Editing a helical minibinder against a bacterial mRNA interferase

The starting design is a 73-residue minibinder that lays its first helix across a bacterial mRNA interferase, with support from its second helix. All structures and binding outcomes here are computed predictions, with no measurements behind them.

Target sequence: MLTLNHGEVWLANLNPGRGTEPGKTRPVLIVQSQALLDAGHPSTLVLPLTTKLIEDAEPLRLRLPAQDQLEQVSDVLVDQLRAVDNRRLIGQALATCDAEFMRRVYAALCEVMDVPNVA

Starting design: SEERAELLAELRATHSMFLKYASYYISLKEILLEREGEDTEETRQRRELADRLKEAQDEMREQMAEIRRRMAA

Backbone model:
């Protein structure tokens, strides 16, 4: 039984890759609502990570420092939001991103999806 | 107001161009990573273009910040 939490980084089997979509087994950041995760929703919305770093690439890429079991500095691929079957998630959480970083992720996602700032 | 509507339209247009430039920038940087160490006219031109795209993005960020300040006034 996997316990998945919003803001966790997990290894995921993304094989095979399709076109510009990243494949391979790589870390992904869980951005799915905790309510859906708690309900056992069978798929999870994630953002893949890469160690092929590009400076000054916000909002398309956000820099995530190495932390916990995530041993390398990574970029979160904000423009690669995808759903994965939960069976693709492997092992246990490598890291948990803090609330400040997650707010930056949400802002970047809204920006790339043209979600207006709701006042 | 008609002025506020014009500012919002300008903000949206600037943001659209900003995202297009961000996409072009990322694409160039990925190619440059694949060709790290090459010193050809083509790679030099790509680096120059990436630099100009970054500068344009910075200018558009400042433009959007100014538009937002005017809308809040």
């Amino acid at each position: 039984m996997l316990t998945l939490n919003h803001g966790e980084v997990w290894l995921a089997n993304l094989n095979p890759g399709r076109g510009t979509e990243p494949g391979k087994t790589r870390p992904v950041l869980i951005v799915q609502s905790q309510a859906l995760l708690d309900a056992g929703h069978p798929s999870t919305l994630v953002l893949p990570l890469t160690t092929k770093l590009i400076e000054d690439a916000e909002p398309l890429r956000l820099r995530l420092p190495a932390q916990d079991q995530l041993e390398q500095v990574s970029d979160v691929l904000v423009d690669q939001l995808r759903a994965v079957d939960n069976r693709r998630l492997i092992g246990q959480a490598l890291a948990t991103c803090d609330a400040e970083f997650m707010r930056r992720v949400y802002a970047a996602l809204c920006e790339v999806m043209d979600v207006p700032n709701v006042a | 107001s008609e002025e506020r509507a014009e500012l919002l339209a300008e903000l949206r247009a600037t943001h659209s161009m900003f995202l297009k430039y961000a996409s072009y920038y990322i694409s160039l940087k990925e190619i440059l990573l694949e060709r790290e160490g090459e010193d050809t006219e083509e790679t030099r031109q790509r680096r120059e273009l990436a630099d100009r795209l970054k500068e344009a993005q910075d200018e558009m960020r400042e433009q959007m910040a100014e538009i937002r300040r005017r809308m809040a006034a």

Most of the interface lies along the target's loop from I54 to L60. On binder helix 1, F18 and L19 rest on target P59, Y25 reaches target E55 and D56, I26 meets target A57, L60 and R61, and K29 and L33 cover target I54. Binder E30 forms a salt bridge with target R61, and binder H15 hydrogen-bonds to target E111. From helix 2, binder K54 touches target D56 and binder R61 bonds to the backbone of target E58. Each design is compared with the parent sequence, the best found up to that point.

The first design is A22P/K54E. Binder A22 grazes target L60, and binder K54 lies against target D56. My guess from the model is that the pair greatly weakens binding. No reliable bound arrangement emerges. Proline may disrupt helix 1 and glutamate may repel the target's aspartate, but their effects cannot be separated.

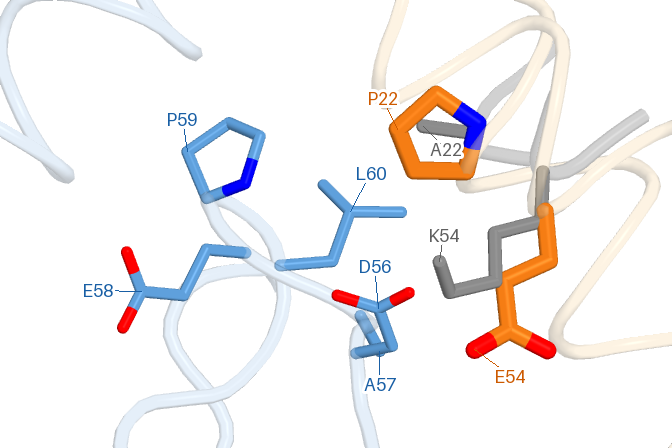
A22P/K54E beside target D56 to L60, with old side chains in gray, new ones in orange and target residues in blue. Each close-up shows one of several predicted models, with close polar atoms joined by dashes; the text follows the consensus of the predictions, so the two can differ.

S23T alters a binder serine that only brushes target L60. Relative to the parent sequence, the predicted interaction is neither stronger nor weaker. Threonine makes the same marginal contact, so its extra methyl group seems to add little.

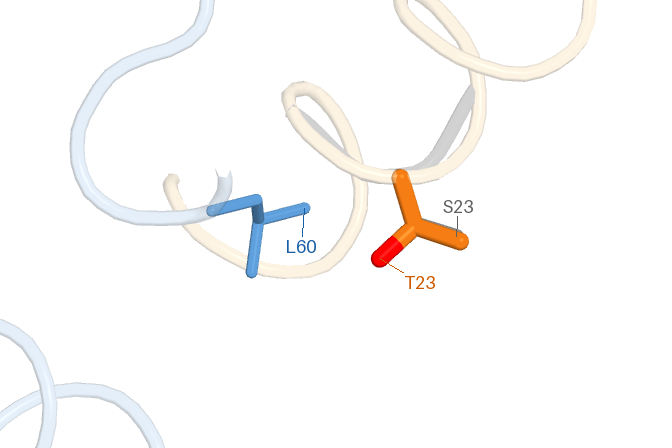
S23T near target L60.

Y25F removes the hydroxyl from a binder tyrosine that bonds to the backbone of target E55 and leans on target D56. The prediction: essentially no change in binding. Phenylalanine gives up the hydrogen bond but stays against D56, suggesting that the bond is dispensable while the ring remains.

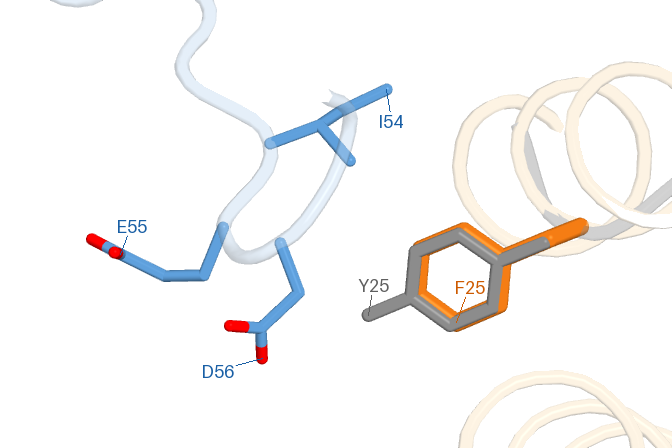
Y25F with target I54, E55 and D56.

L19I/E30D changes binder L19, which rests on target P59, and binder E30, which pairs with target R61. Versus the parent sequence, this variant is probably the weaker binder. Isoleucine still meets P59 and binder A22 settles against target L60, but the shorter aspartate only skims target I54 and R61. The lost salt bridge is a plausible cause, though neither edit is tried alone.

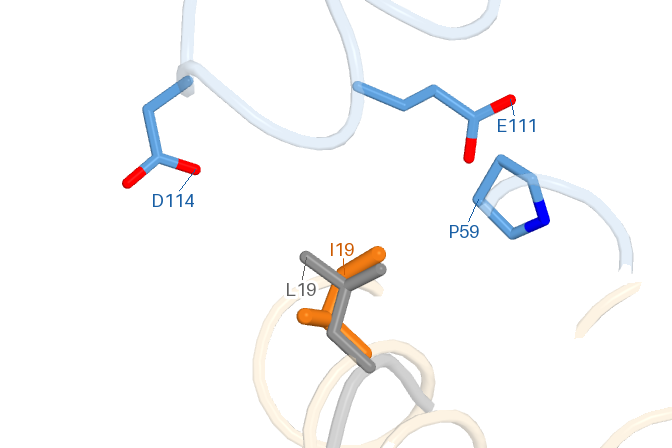
L19I with target P59, E111 and D114.

K29P replaces a binder lysine that lies along target I54. Owing to this edit, the modelled complex weakens severely. The binder no longer finds a dependable placement, likely because proline lacks the backbone NH that holds a helix together.

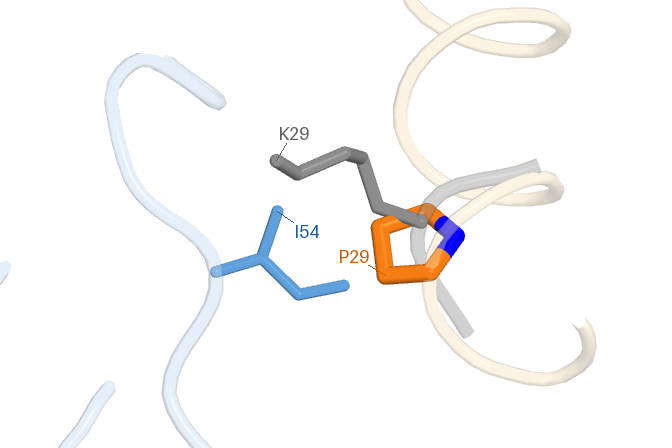
K29P beside target I54.

K29R puts arginine in place of that same lysine against target I54. My guess is that it leaves predicted binding about unchanged. Arginine keeps the contact, and binder L33 picks up target K52. Either long, helix-friendly side chain apparently serves to cover the isoleucine.

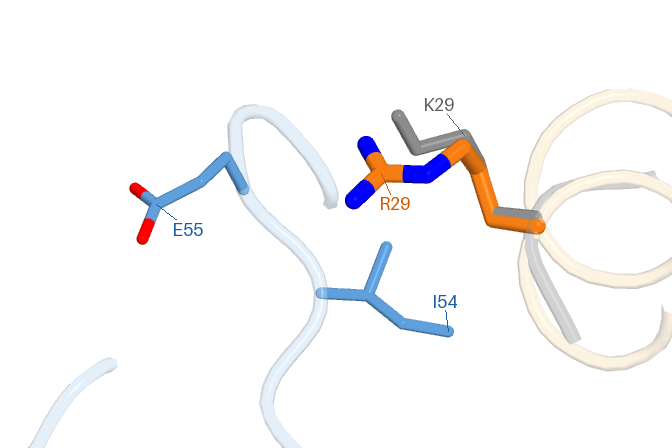
K29R with target I54 and E55.

I26V trims a binder isoleucine that touches target A57, L60 and R61. Relative to the parent sequence, it makes the computed interaction stronger. Valine keeps only L60 as a steady partner in this model, so the contacts do not explain the gain, although a smaller side chain may let the helix seat more comfortably. I26V joins the parent sequence.

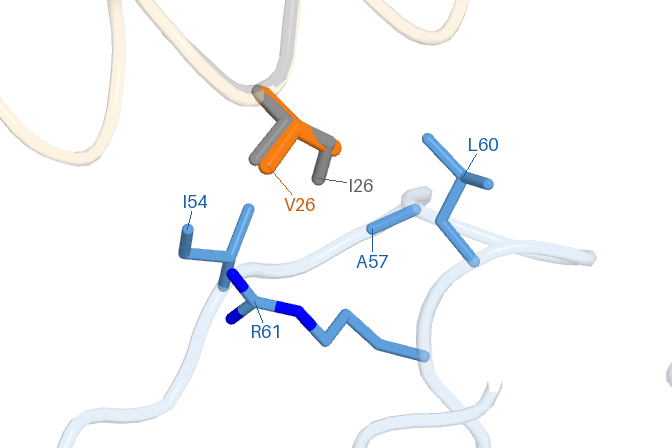
I26V among target I54, A57, L60 and R61.

L8Y/Q57K changes two binder residues, one on each helix, that have no steady contact with the target. The prediction: a better binder. Binder K57 now hydrogen-bonds to the backbone of target D56, while Y8 still has no regular partner. Binder Y25 lies against target D56, and binder R61 loses its bond to target E58. Lysine plausibly suits this acidic loop, but the credit belongs to the pair, and both edits are carried forward.

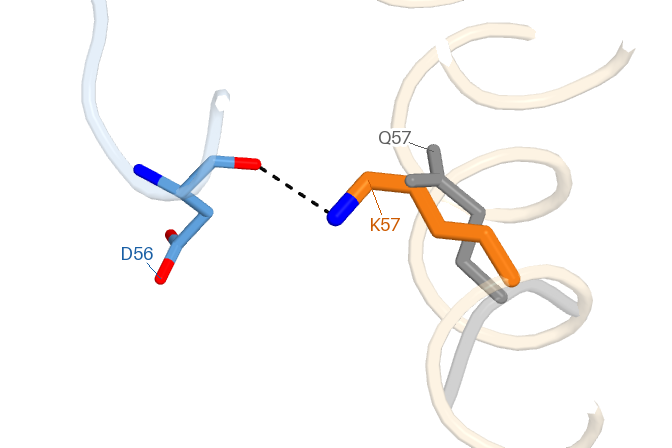
Q57K beside target D56.

Y25L replaces the binder tyrosine that contacts target E55 and D56. Versus the parent sequence, this variant is expected to be the weaker binder. Leucine scarcely reaches D56, and binder L33 leaves target I54. New contacts from binder K29 to target E55 and D56, and from binder A22 to target L60, do not compensate. Since phenylalanine is tolerated, lost reach or flat surface is a likelier cause than the missing hydrogen bond.

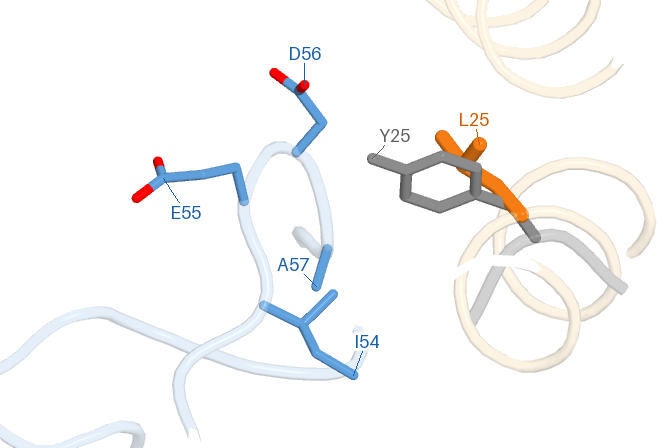
Y25L along target I54 to A57.

H15N changes the binder histidine that touches and hydrogen-bonds to target E111. Owing to this edit, the modelled complex strengthens. Asparagine bonds to the backbone of E111 and also meets target P116. Binder Y8 now bonds to the P116 backbone and touches target V118, and binder L11 reaches P116, though binder L33 slips off target I54. The smaller residue seems to let the target's C-terminal tail settle against helix 1. H15N enters the parent sequence.

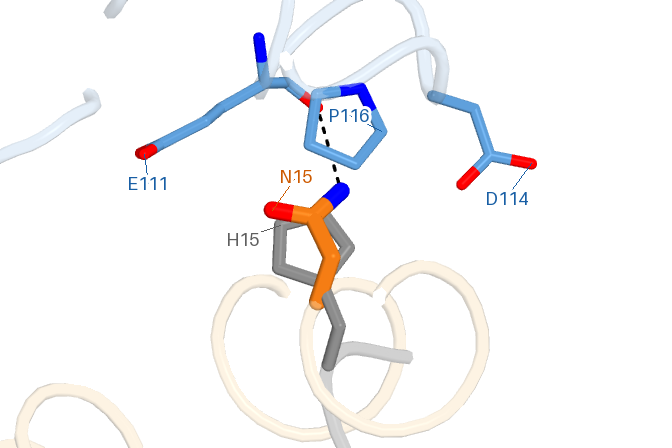
H15N with target E111, D114 and P116.

N15H/Y25H puts histidine at two binder positions: N15, which meets target E111 and P116, and Y25, which meets target E55 and D56. My guess from the model is that it sharply weakens binding. H15 holds E111 but not P116, and binder Y8 loses its hold on the tail. H25 touches D56 without bonding to E55. Undoing the previous gain probably accounts for part of the drop, but the share due to Y25H is unknown.

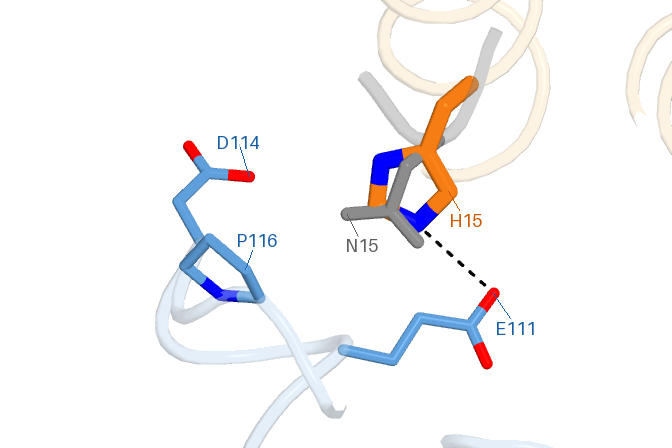
N15H with target E111, D114 and P116.

L11F enlarges the binder leucine resting on target P116. Relative to the parent sequence, it makes the predicted interaction much weaker. Phenylalanine finds no steady partner. Binder Y8 loses its bond to P116 and its contact with target V118, and binder R12 loses its bond to the backbone of target D114, although binder L33 regains target I54. The ring is probably too bulky for the tail to lie close.

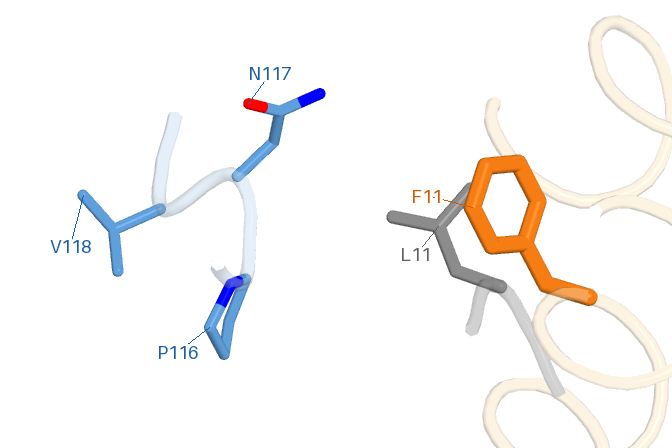
L11F near target P116, N117 and V118.

Y25R places a charged residue where the binder's tyrosine meets target E55 and D56. The computed result: no appreciable change in binding. Arginine hydrogen-bonds to the backbone of both. Like tyrosine and phenylalanine, it seems to have the reach that leucine lacks.

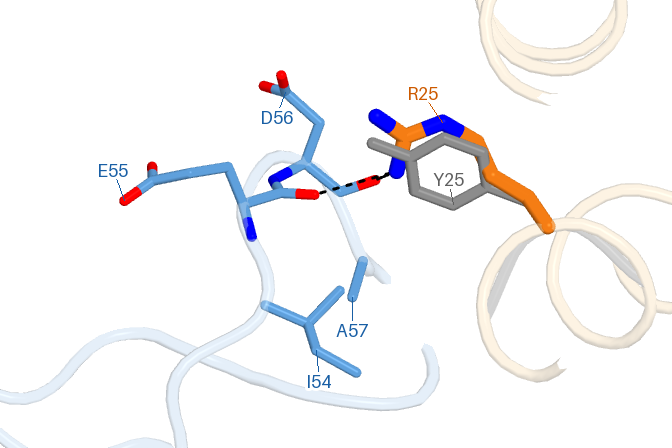
Y25R along target I54 to A57.

E10R/F18Y changes binder E10, which has no steady target contact, and binder F18, which sits on target P59. Versus the parent sequence, this variant is probably the stronger binder. Y18 stays on P59 and R10 remains unengaged. Elsewhere, binder K57 gains a salt bridge with target E58, binder L33 moves from target K52 to I54, and binder L19 leaves P59. Added positive charge may suit this acidic site, but the contacts single out neither edit. Both join the parent sequence.

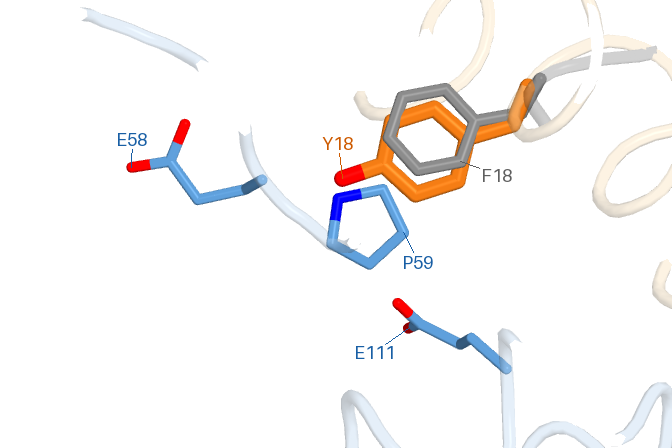
F18Y with target E58, P59 and E111.

L33F enlarges the binder leucine that covers target I54. With this edit, the modelled complex holds about as well as before. Phenylalanine lies against target K52 instead, apparently trading one edge contact for a comparable one.

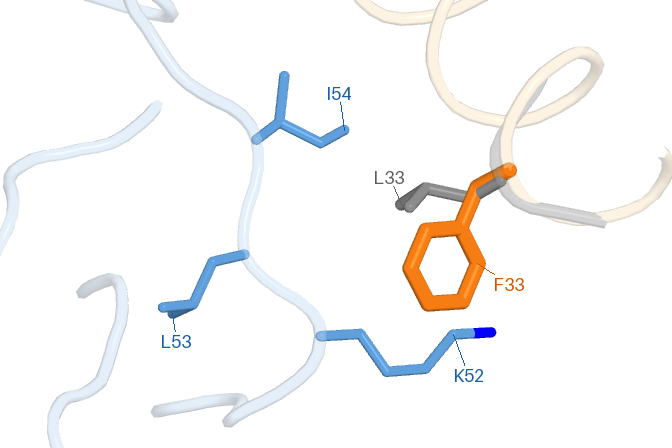
L33F with target K52, L53 and I54.

K54Q removes the charge from the binder lysine beside target D56. My guess is that it weakens predicted binding. Glutamine still touches D56, but binder K57 loses its backbone bond and salt bridge to target E58. Binder L19 shifts from target E111 to P59, and binder S16 and Y18 gain bonds to target D114 and E58, respectively. Positive charge near the acidic loop seems to matter, which also fits the earlier design containing K54E.

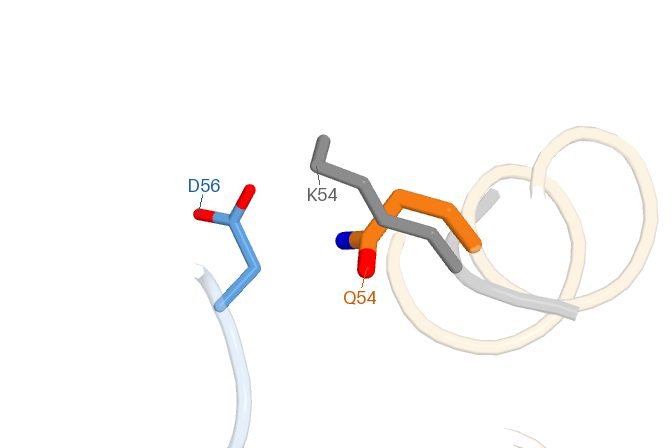
K54Q beside target D56.

The best design overall carries L8Y/E10R/H15N/F18Y/I26V/Q57K. It is predicted to bind far better than the start, and its modelled interface is well defined.

Final design: SEERAELYARLRATNSMYLKYASYYVSLKEILLEREGEDTEETRQRRELADRLKEAKDEMREQMAEIRRRMAA

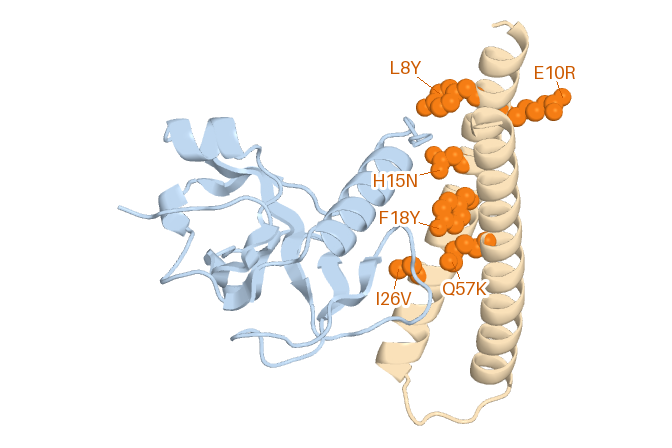
The whole final complex, with the target in pale blue, the binder in pale orange and side chains that differ from the start as orange spheres.

The predictions favor a binder that holds both the target's I54 to L60 loop and its C-terminal stretch from E111 to V118. In the latter, a compact asparagine at binder position 15 and leucine at 11 go with close contact to target P116, joined by binder Y8 and by binder R12, which pairs with target D114. Binder L19 meets target E111 and V112, while helix 2 brings R61, M64 and R68 to target E111 and M71 to target V118. Binder R12 and these helix 2 residues are never varied.

Along the loop, the models favor an aromatic at binder position 18 over target P59, small side chains at 22 and 26 against target L60, and an aromatic ring of phenylalanine or tyrosine size, or an arginine, at 25. Binder position 29 takes lysine or arginine, and 33 takes leucine or phenylalanine. The favored charges complement the target: lysines at binder 54 and 57 facing target D56 and E58, and glutamate at binder 30 facing target R61. The predictions argue against proline within helix 1, phenylalanine at 11, a return to histidine at 15, leucine at 25, loss of positive charge at 54 and, less certainly, a shorter acid at 30.